The target is a DUF2507 domain-containing protein from Bacillaceae.

Target sequence: MTKEDKLESVEMAPVTENEPLIPAFGYEIIREFLLEDLLGKEGPQILYWAGKQLGRRFPLSSTEETITFFHDAGWGDLTLVKETKDELKWELTGELINRRFSINENTHFQLEAGFLAYQTEHQRKVVSESYEEQKKRANKVYFTVKTDNKDTI

Starting nanobody, numbered sequentially along its chain: QVQLVETGGGLVQPGGSLRLSCTASGFTSVRSEEHWVRQAPGKGLEWLSGIRIYFGKTFYADSVKGRFTISRDNAKNTLYLQMNSLQPDDTAVYFCAKVNRLYGKPPKVYWGQGTQVTVSS

The two are predicted to dock like this:
């Protein structure tokens, strides 16, 4: 007898009641103004590394979990558009992405790039690096994660 | 592939305490929930308690609130249920369950094999 047949009959309390929301402006203050002011010209490099460290704190086991994390973190709608032995290509879109483009001409997505590099390293167990490409007129960001299959970890 | 293993069941006298453990294997999303559910002899499943893994928010059925405490050690991937003031009607098989919530997909639930708790004189 499988437990799955009984799942529909189990009445769980509303464990997943809506989490508190914050205004997008609160996120944008930190991401587009405060961090830029604090980190200066080295900000993109620092945030790429910080993205890898954040990934270590939240290790994920699949592309589906990675997509879910981006959605839950308010980082945007992530879609996997290409996957090969040595490359993943991601597309990032969403209203918060549109807002970031409009708020800061010099915005960057290095935190997200570093996070993706770590998750690919973690999931495939090979050294990985991630490169962002902004398509501002199309309101999109691409991330290309390249793996070095000769350099395992 | 998520696997759950419960331990800590056994025989205890009325008024006694037990601590159940559930050790997860495999990876999980940060949105995962974990729950304790029991099945008394001849009865259906009864949800007891739940926890949000990374943020620690806990939930309890009214029938166990104040007597049972759910907790989790995230470093060990281990869920706990501390059961105090046990009575004969707490006798049941106790299961842990993990709910993965993936964006764009239905939630997926994984169950352990269960551990027997018997409260008897």
């Amino acid at each position: 007898m499988t437990k799955e047949d009984k799942l529909e009959s189990v009445e769980m309390a509303p464990v997943t009641e809506n989490e508190p929301l914050i205004p997008a402006f609160g996120y944008e203050i930190i991401r587009e103004f405060l961090l830029e002011d604090l980190l200066g010209k080295e900000g993109p490099q620092i945030l790429y590394w910080a993205g890898k460290q954040l990934g270590r704190r939240f290790p994920l086991s699949s592309t589906e979990e990675t997509i879910t994390f981006f959605h839950d973190a308010g980082w945007g709608d992530l879609t996997l558009v290409k996957e090969t032995k040595d490359e993943l290509k991601w597309e990032l879109t969403g209203e918060l992405i549109n807002r970031r483009f409009s708020i800061n001409e010099n915005t960057h997505f290095q935190l997200e790039a570093g996070f993706l590099a770590y998750q690919t390293e973690h999931q495939r167990k090979v050294v990985s690096e991630s490169y962002e490409e902004q398509k501002k007129r199309a309101n999109k960001v691409y991330f290309t994660v390249k793996t070095d299959n000769k350099d395992t970890i | 592939q998520v696997q759950l293993v419960e331990t800590g069941g056994g025989l205890v006298q009325p008024g006694g305490s037990l601590r159940l453990s559930c050790t997860a294997s495999g990876f999980t999303s940060v949105r995962s929930e974990e729950h304790w559910v029991r099945q008394a002899p001849g009865k259906g499943l009864e949800w007891l308690s739940g926890i949000r893994i990374y943020f620690g928010k806990t939930f309890y059925a009214d029938s166990v609130k104040g007597r049972f405490t759910i907790s989790r050690d995230n470093a060990k991937n281990t869920l706990y249920l501390q059961m105090n003031s046990l009575q004969p009607d707490d006798t049941a098989v106790y299961f842990c369950a993990k709910v993965n919530r993936l964006y764009g997909k239905p939630p997926k639930v994984y169950w352990g094999q269960g551990t027997q708790v018997t409260v008897s004189s």

All structures, and all gains, losses and neutral effects, are computed rather than measured.

## Trial 1: positions 27, 102 and 103

Per the model, mutating F to W at position 27, L to N at position 102 and Y to R at position 103 probably impairs recognition severely. In the starting design, which remains the reference, CDR3 residues L102 and Y103 lie along a target helix, against E64/E65 and T68/H71 respectively. Replacing them with more polar residues may undo this packing, but the variant cannot be placed reliably and no single mutation can be blamed.

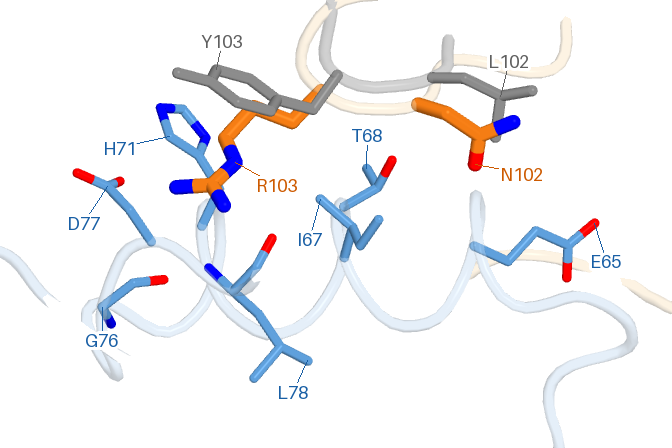
Y to R at position 103 and L to N at position 102, overlaid on the earlier pose near target E65, T68 and H71, with old side chains gray, new ones orange and target residues blue. These views use one predicted model apiece and draw its polar contacts as dashes; some don't hold up in repeat predictions, and the text doesn't count them.

## Trial 2: positions 31, 101 and 103

After R to F at position 31, R to K at position 101 and Y to I at position 103, predicted binding improves. The binder shifts, and F31 trades the arginine's salt bridge with target D72 for packing against E19 and D72. Whereas R101 only grazed the target, K101 pairs with acidic E19 and hydrogen-bonds to the E17 backbone. Residue 103 leaves target T68 and H71 for E19, L21 and D72, its backbone bonding to D72. Closer engagement around E19 plausibly explains the gain, and all three mutations enter the reference.

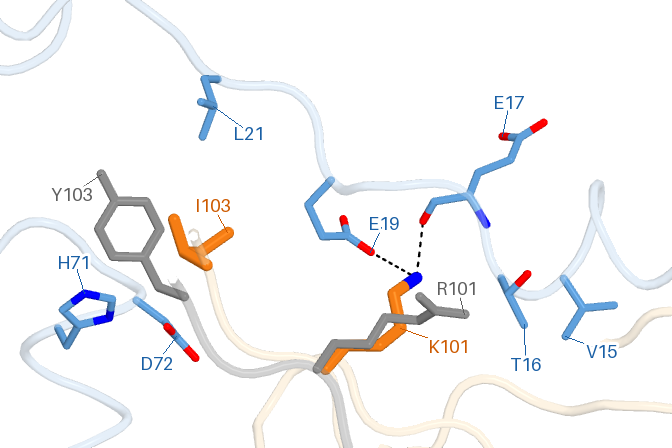
Y to I at position 103 and R to K at position 101 near target E17, E19, L21 and D72, with the old binder overlaid on the new pose.

## Trial 3: positions 52 and 54

The computed effect of R to S at position 52 and Y to K at position 54, judged against the reference, is a large reduction in binding. In CDR2, serine cannot maintain the salt bridge from R52 to target E19. K54 pairs with target E19 and D72 in a shifted pose, but gives up the tyrosine's contact with F58 and hydrogen bond to the P59 backbone. The new charge pairs apparently do not compensate.

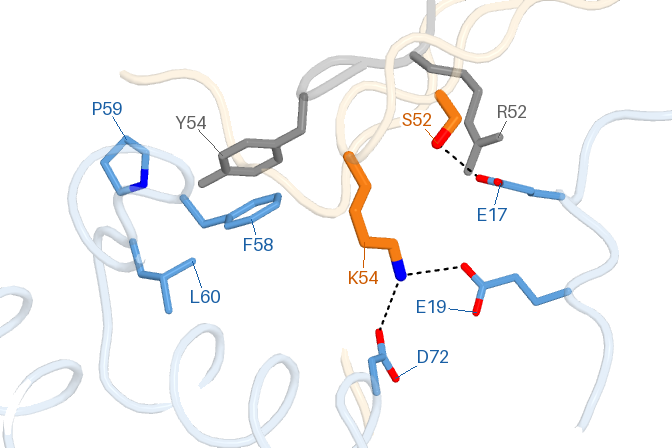
Y to K at position 54 and R to S at position 52, with target E19, F58, P59 and D72.

## Trial 4: positions 31 and 35

The model suggests that F to L at position 31 with H to Y at position 35 greatly impairs recognition. Residue 31 moves from target E19 and D72 to L60, E65 and F69, while the bulkier Y35 keeps target V15 but loses M12. The accompanying displacement of CDR1, which breaks the hydrogen bond from the binder's T28 backbone to target E65, may explain the decline.

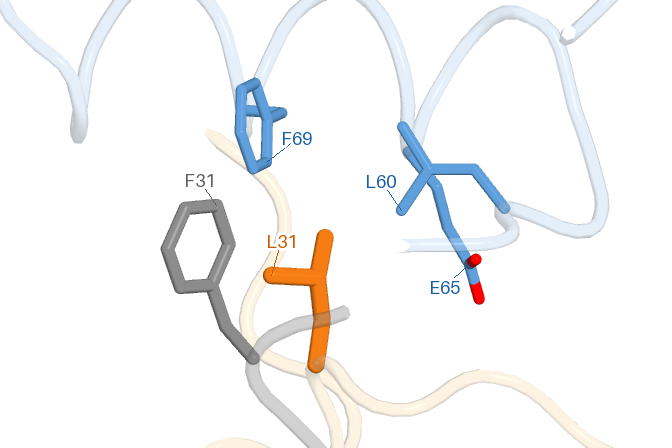
F to L at position 31 near target L60, E65 and F69, with the old binder overlaid on the new pose.

## Trial 5: positions 27, 97 and 103

After F to H at position 27, A to R at position 97 and I to L at position 103, predicted binding falls sharply. No dependable pose emerges to explain why. The mutations alter residues that rest on the target, F27 on the E64–T68 stretch and I103 beside L21, and introduce a large charged side chain near the target's nonpolar L7. Any of these could contribute.

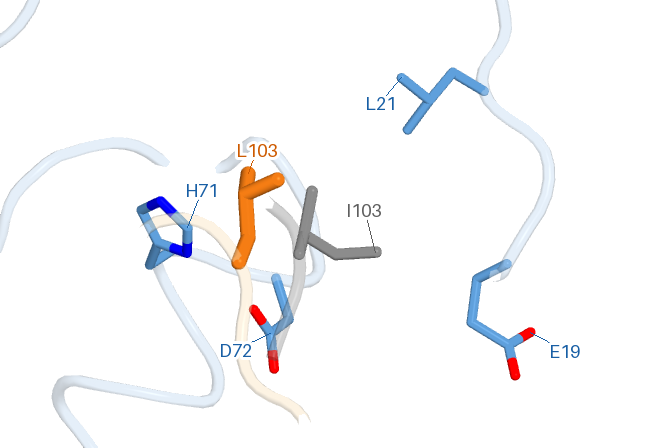
I to L at position 103, overlaid on the earlier pose near target E19, L21 and D72.

## Trial 6: positions 31 and 33

Relative to the reference, the modelled effect of F to R at position 31 and E to S at position 33 is a reduction in binding. R31 forms a salt bridge with target E19 but loses the ring's packing, and the shorter S33 only brushes target V15. Binder K101 loses its own bridge to E19, suggesting that the two positive side chains compete for one carboxylate.

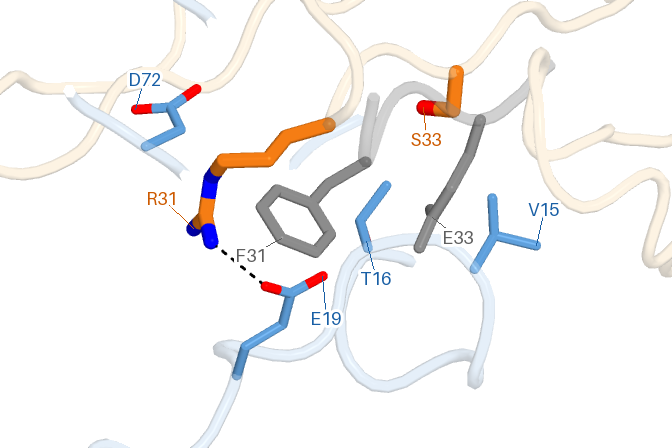
F to R at position 31 and E to S at position 33, with target V15, E19 and D72.

## Trial 7: positions 33, 102 and 103

Per the model, E to S at position 33, L to I at position 102 and I to Y at position 103 probably weaken recognition greatly. The restored tyrosine returns to target T68 and H71, I102 meets target E64, and S33 scarcely reaches target V15. Binder residues 31 and 103 both lose E19, so the tyrosine may be drawing CDR3 back toward its starting arrangement.

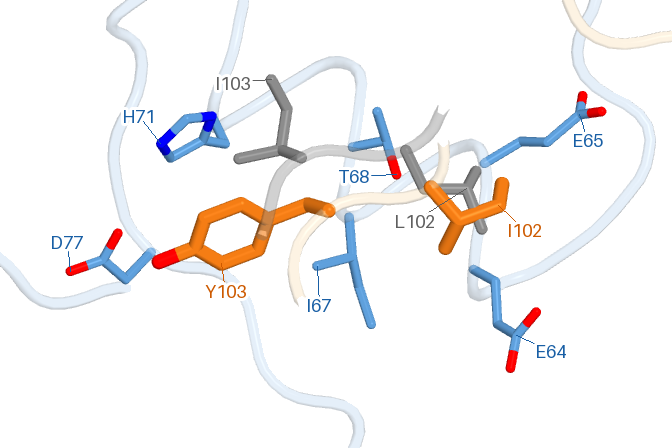
I to Y at position 103 and L to I at position 102 near target E64, T68 and H71, with the old binder overlaid on the new pose.

## Trial 8: positions 31 and 101

Binding after F to K at position 31 and K to R at position 101 is predicted to decrease. K31 forms a salt bridge with target D72, but R101 loses the lysine's links to target E17 and E19, and the binder shifts. As in the starting design, arginine at 101 makes little contact, suggesting that positive charge alone is insufficient there.

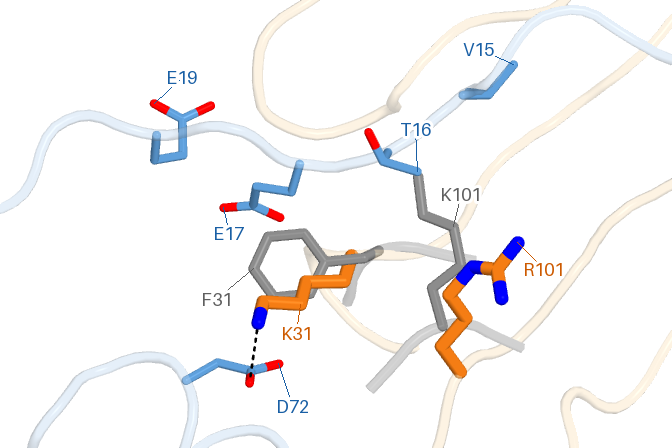
K to R at position 101 and F to K at position 31, with target E17, E19 and D72.

## Trial 9: positions 31 and 102

The computed effect of F to Y at position 31 and L to Y at position 102 is weaker binding than the reference. Y31 preserves the packing against target E19 and D72, while Y102 finds no stable partner. Binder W111 and G112 lose their hydrogen bonds to target K3, but the contacts at the mutated sites explain little.

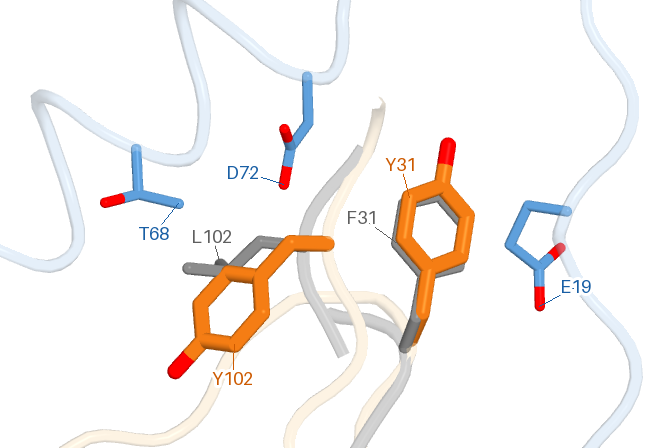
F to Y at position 31 and L to Y at position 102, with target E19, T68 and D72.

## Trial 10: positions 33 and 34

According to the model, E to S at position 33 with E to M at position 34 probably enhances recognition. The contacts do not explain this: residue 33 loses its hold on target V15, and residue 34 has no lasting contact before or after. Removing two negative charges may suit this acidic target, or methionine may support the nanobody's fold. Both mutations join the reference, although S33 also appears in two unsuccessful combinations.

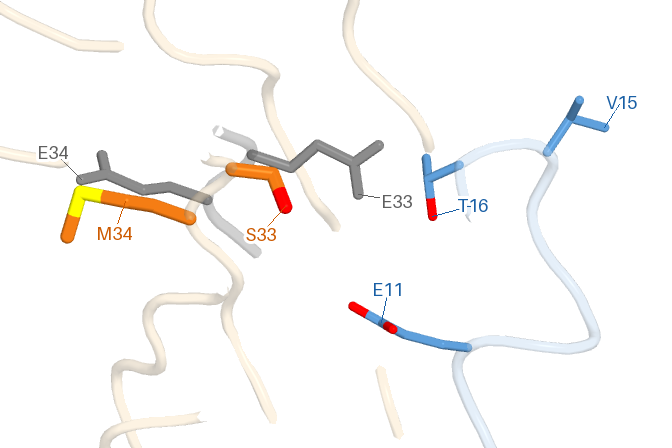
E to S at position 33 and E to M at position 34, with target E11, V15 and T16.

## Trial 11: positions 29 and 102

After S to P at position 29 and L to I at position 102, predicted binding improves greatly. The β-branched I102 sits against target T68, which leucine only skimmed. P29 gains a light contact with the same threonine and may stiffen CDR1 in a suitable shape. Their contributions cannot be separated, and both pass into the reference.

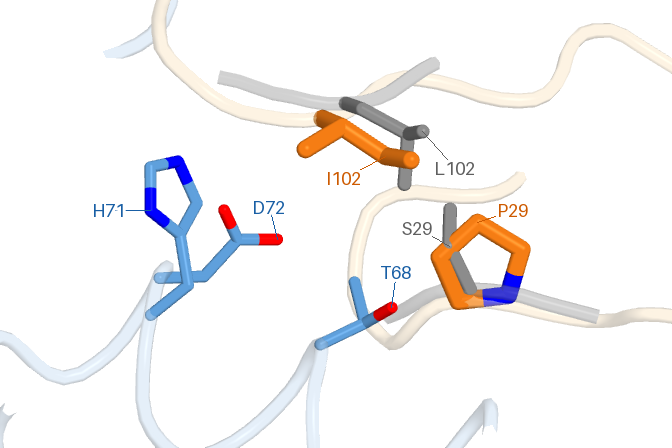
L to I at position 102 and S to P at position 29, with target T68, H71 and D72.

## Trial 12: positions 51 and 54

The modelled effect of I to T at position 51 and Y to F at position 54 on binding is about neutral, so the reference stands. T51 makes only glancing contact with target V15. F54 stays against target F58 but lacks the hydroxyl to bond with the P59 backbone, suggesting that the ring matters more than this hydrogen bond.

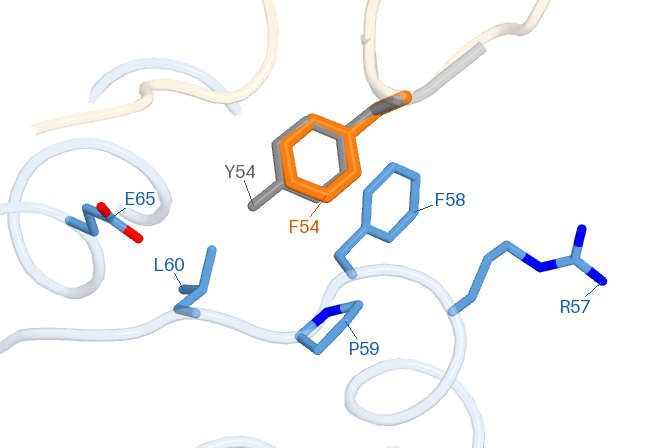
Y to F at position 54, with target R57, F58 and P59.

## Trial 13: positions 27 and 59

Per the model, F to N at position 27 with F to V at position 59 probably impairs recognition severely. N27 retains target E64 but loses E65 and T68, while V59 retains target V15 but loses P14. Both replacements are smaller than phenylalanine, so the likely cost is a loss of buried surface.

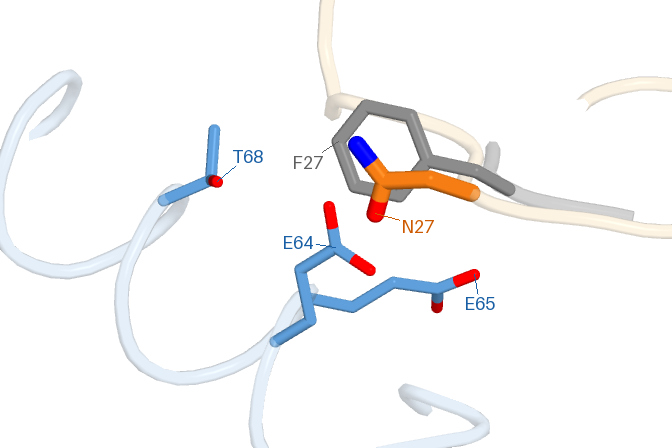
F to N at position 27, with target E64, E65 and T68.

## Trial 14: positions 33, 54 and 102

After S to R at position 33, Y to H at position 54 and I to L at position 102, predicted binding is much reduced. In the reference, S33 has by now settled against target V15, Y54 meets target F58, and I102 meets target T68. Arginine may crowd the first site, and the other replacements may fit theirs less closely, but the variant's placement is too uncertain to tell.

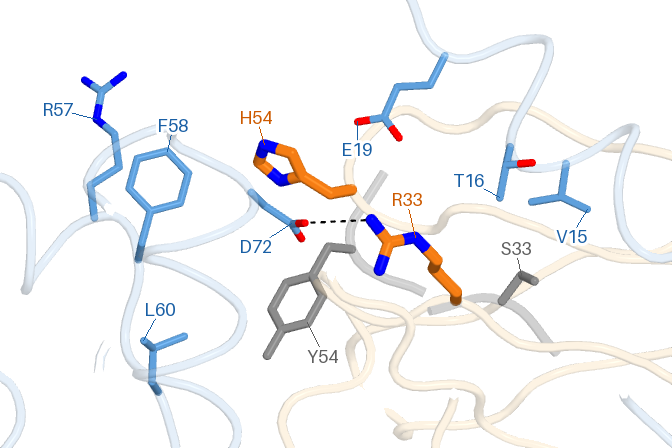
Y to H at position 54 and S to R at position 33, with target V15, E19 and F58.

## Trial 15: positions 27 and 28

Judged against the reference, the computed effect of F to Y at position 27 and T to H at position 28 is a large reduction in binding. Y27 keeps the packing on target E64, E65 and T68 and adds a hydrogen bond to T68, while the backbone of H28 still bonds to target E65. The contacts therefore leave the loss unexplained, though burying a hydroxyl or altering the loop's preferred shape could carry a cost.

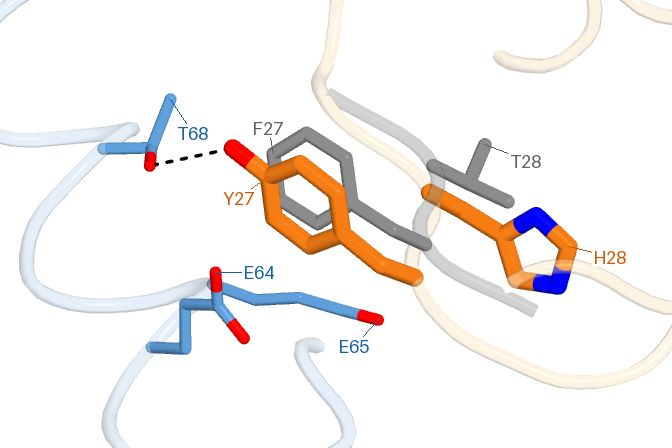
F to Y at position 27 and T to H at position 28, with target E64, E65 and T68.

## The design and its interface

The best design overall combines the mutations of trials 2, 10 and 11, and is predicted to bind far better than the starting nanobody, with a confidently modelled interface.

Final sequence: QVQLVETGGGLVQPGGSLRLSCTASGFTPVFSSMHWVRQAPGKGLEWLSGIRIYFGKTFYADSVKGRFTISRDNAKNTLYLQMNSLQPDDTAVYFCAKVNKIIGKPPKVYWGQGTQVTVSS

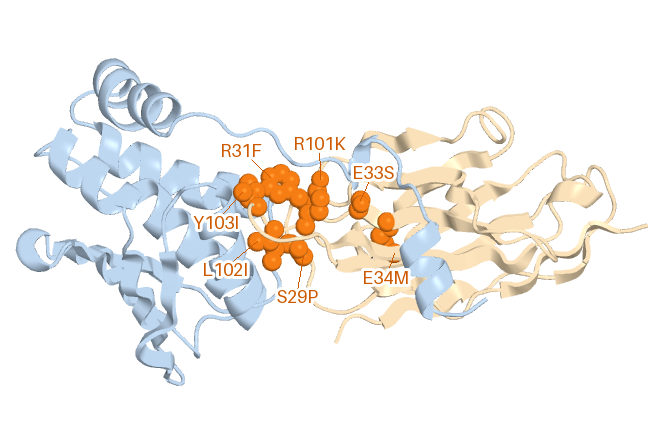
The final complex, with the target pale blue, the binder pale orange and side chains that differ from the start as orange spheres.

The predictions favor a binder that covers the target's E64–D72 helix with nonpolar side chains: phenylalanine at 27 and 31 and isoleucine at 102 and 103, accompanied by proline at 29. They favor R52 and K101 as charged partners for target E19, a tyrosine or phenylalanine at 54 against target F58, and the uncharged pair S33 and M34. Binder H35, F59 and framework residues including L45, W47 and W111 cover the target's N-terminal stretch from K6 to V15.

Because the mutations come in groups, the cautions are provisional. The predictions disfavor combinations that put a positive charge at 31, return tyrosine to 103, replace F27, or remove the salt bridges from 52 and 101, even when new polar contacts form.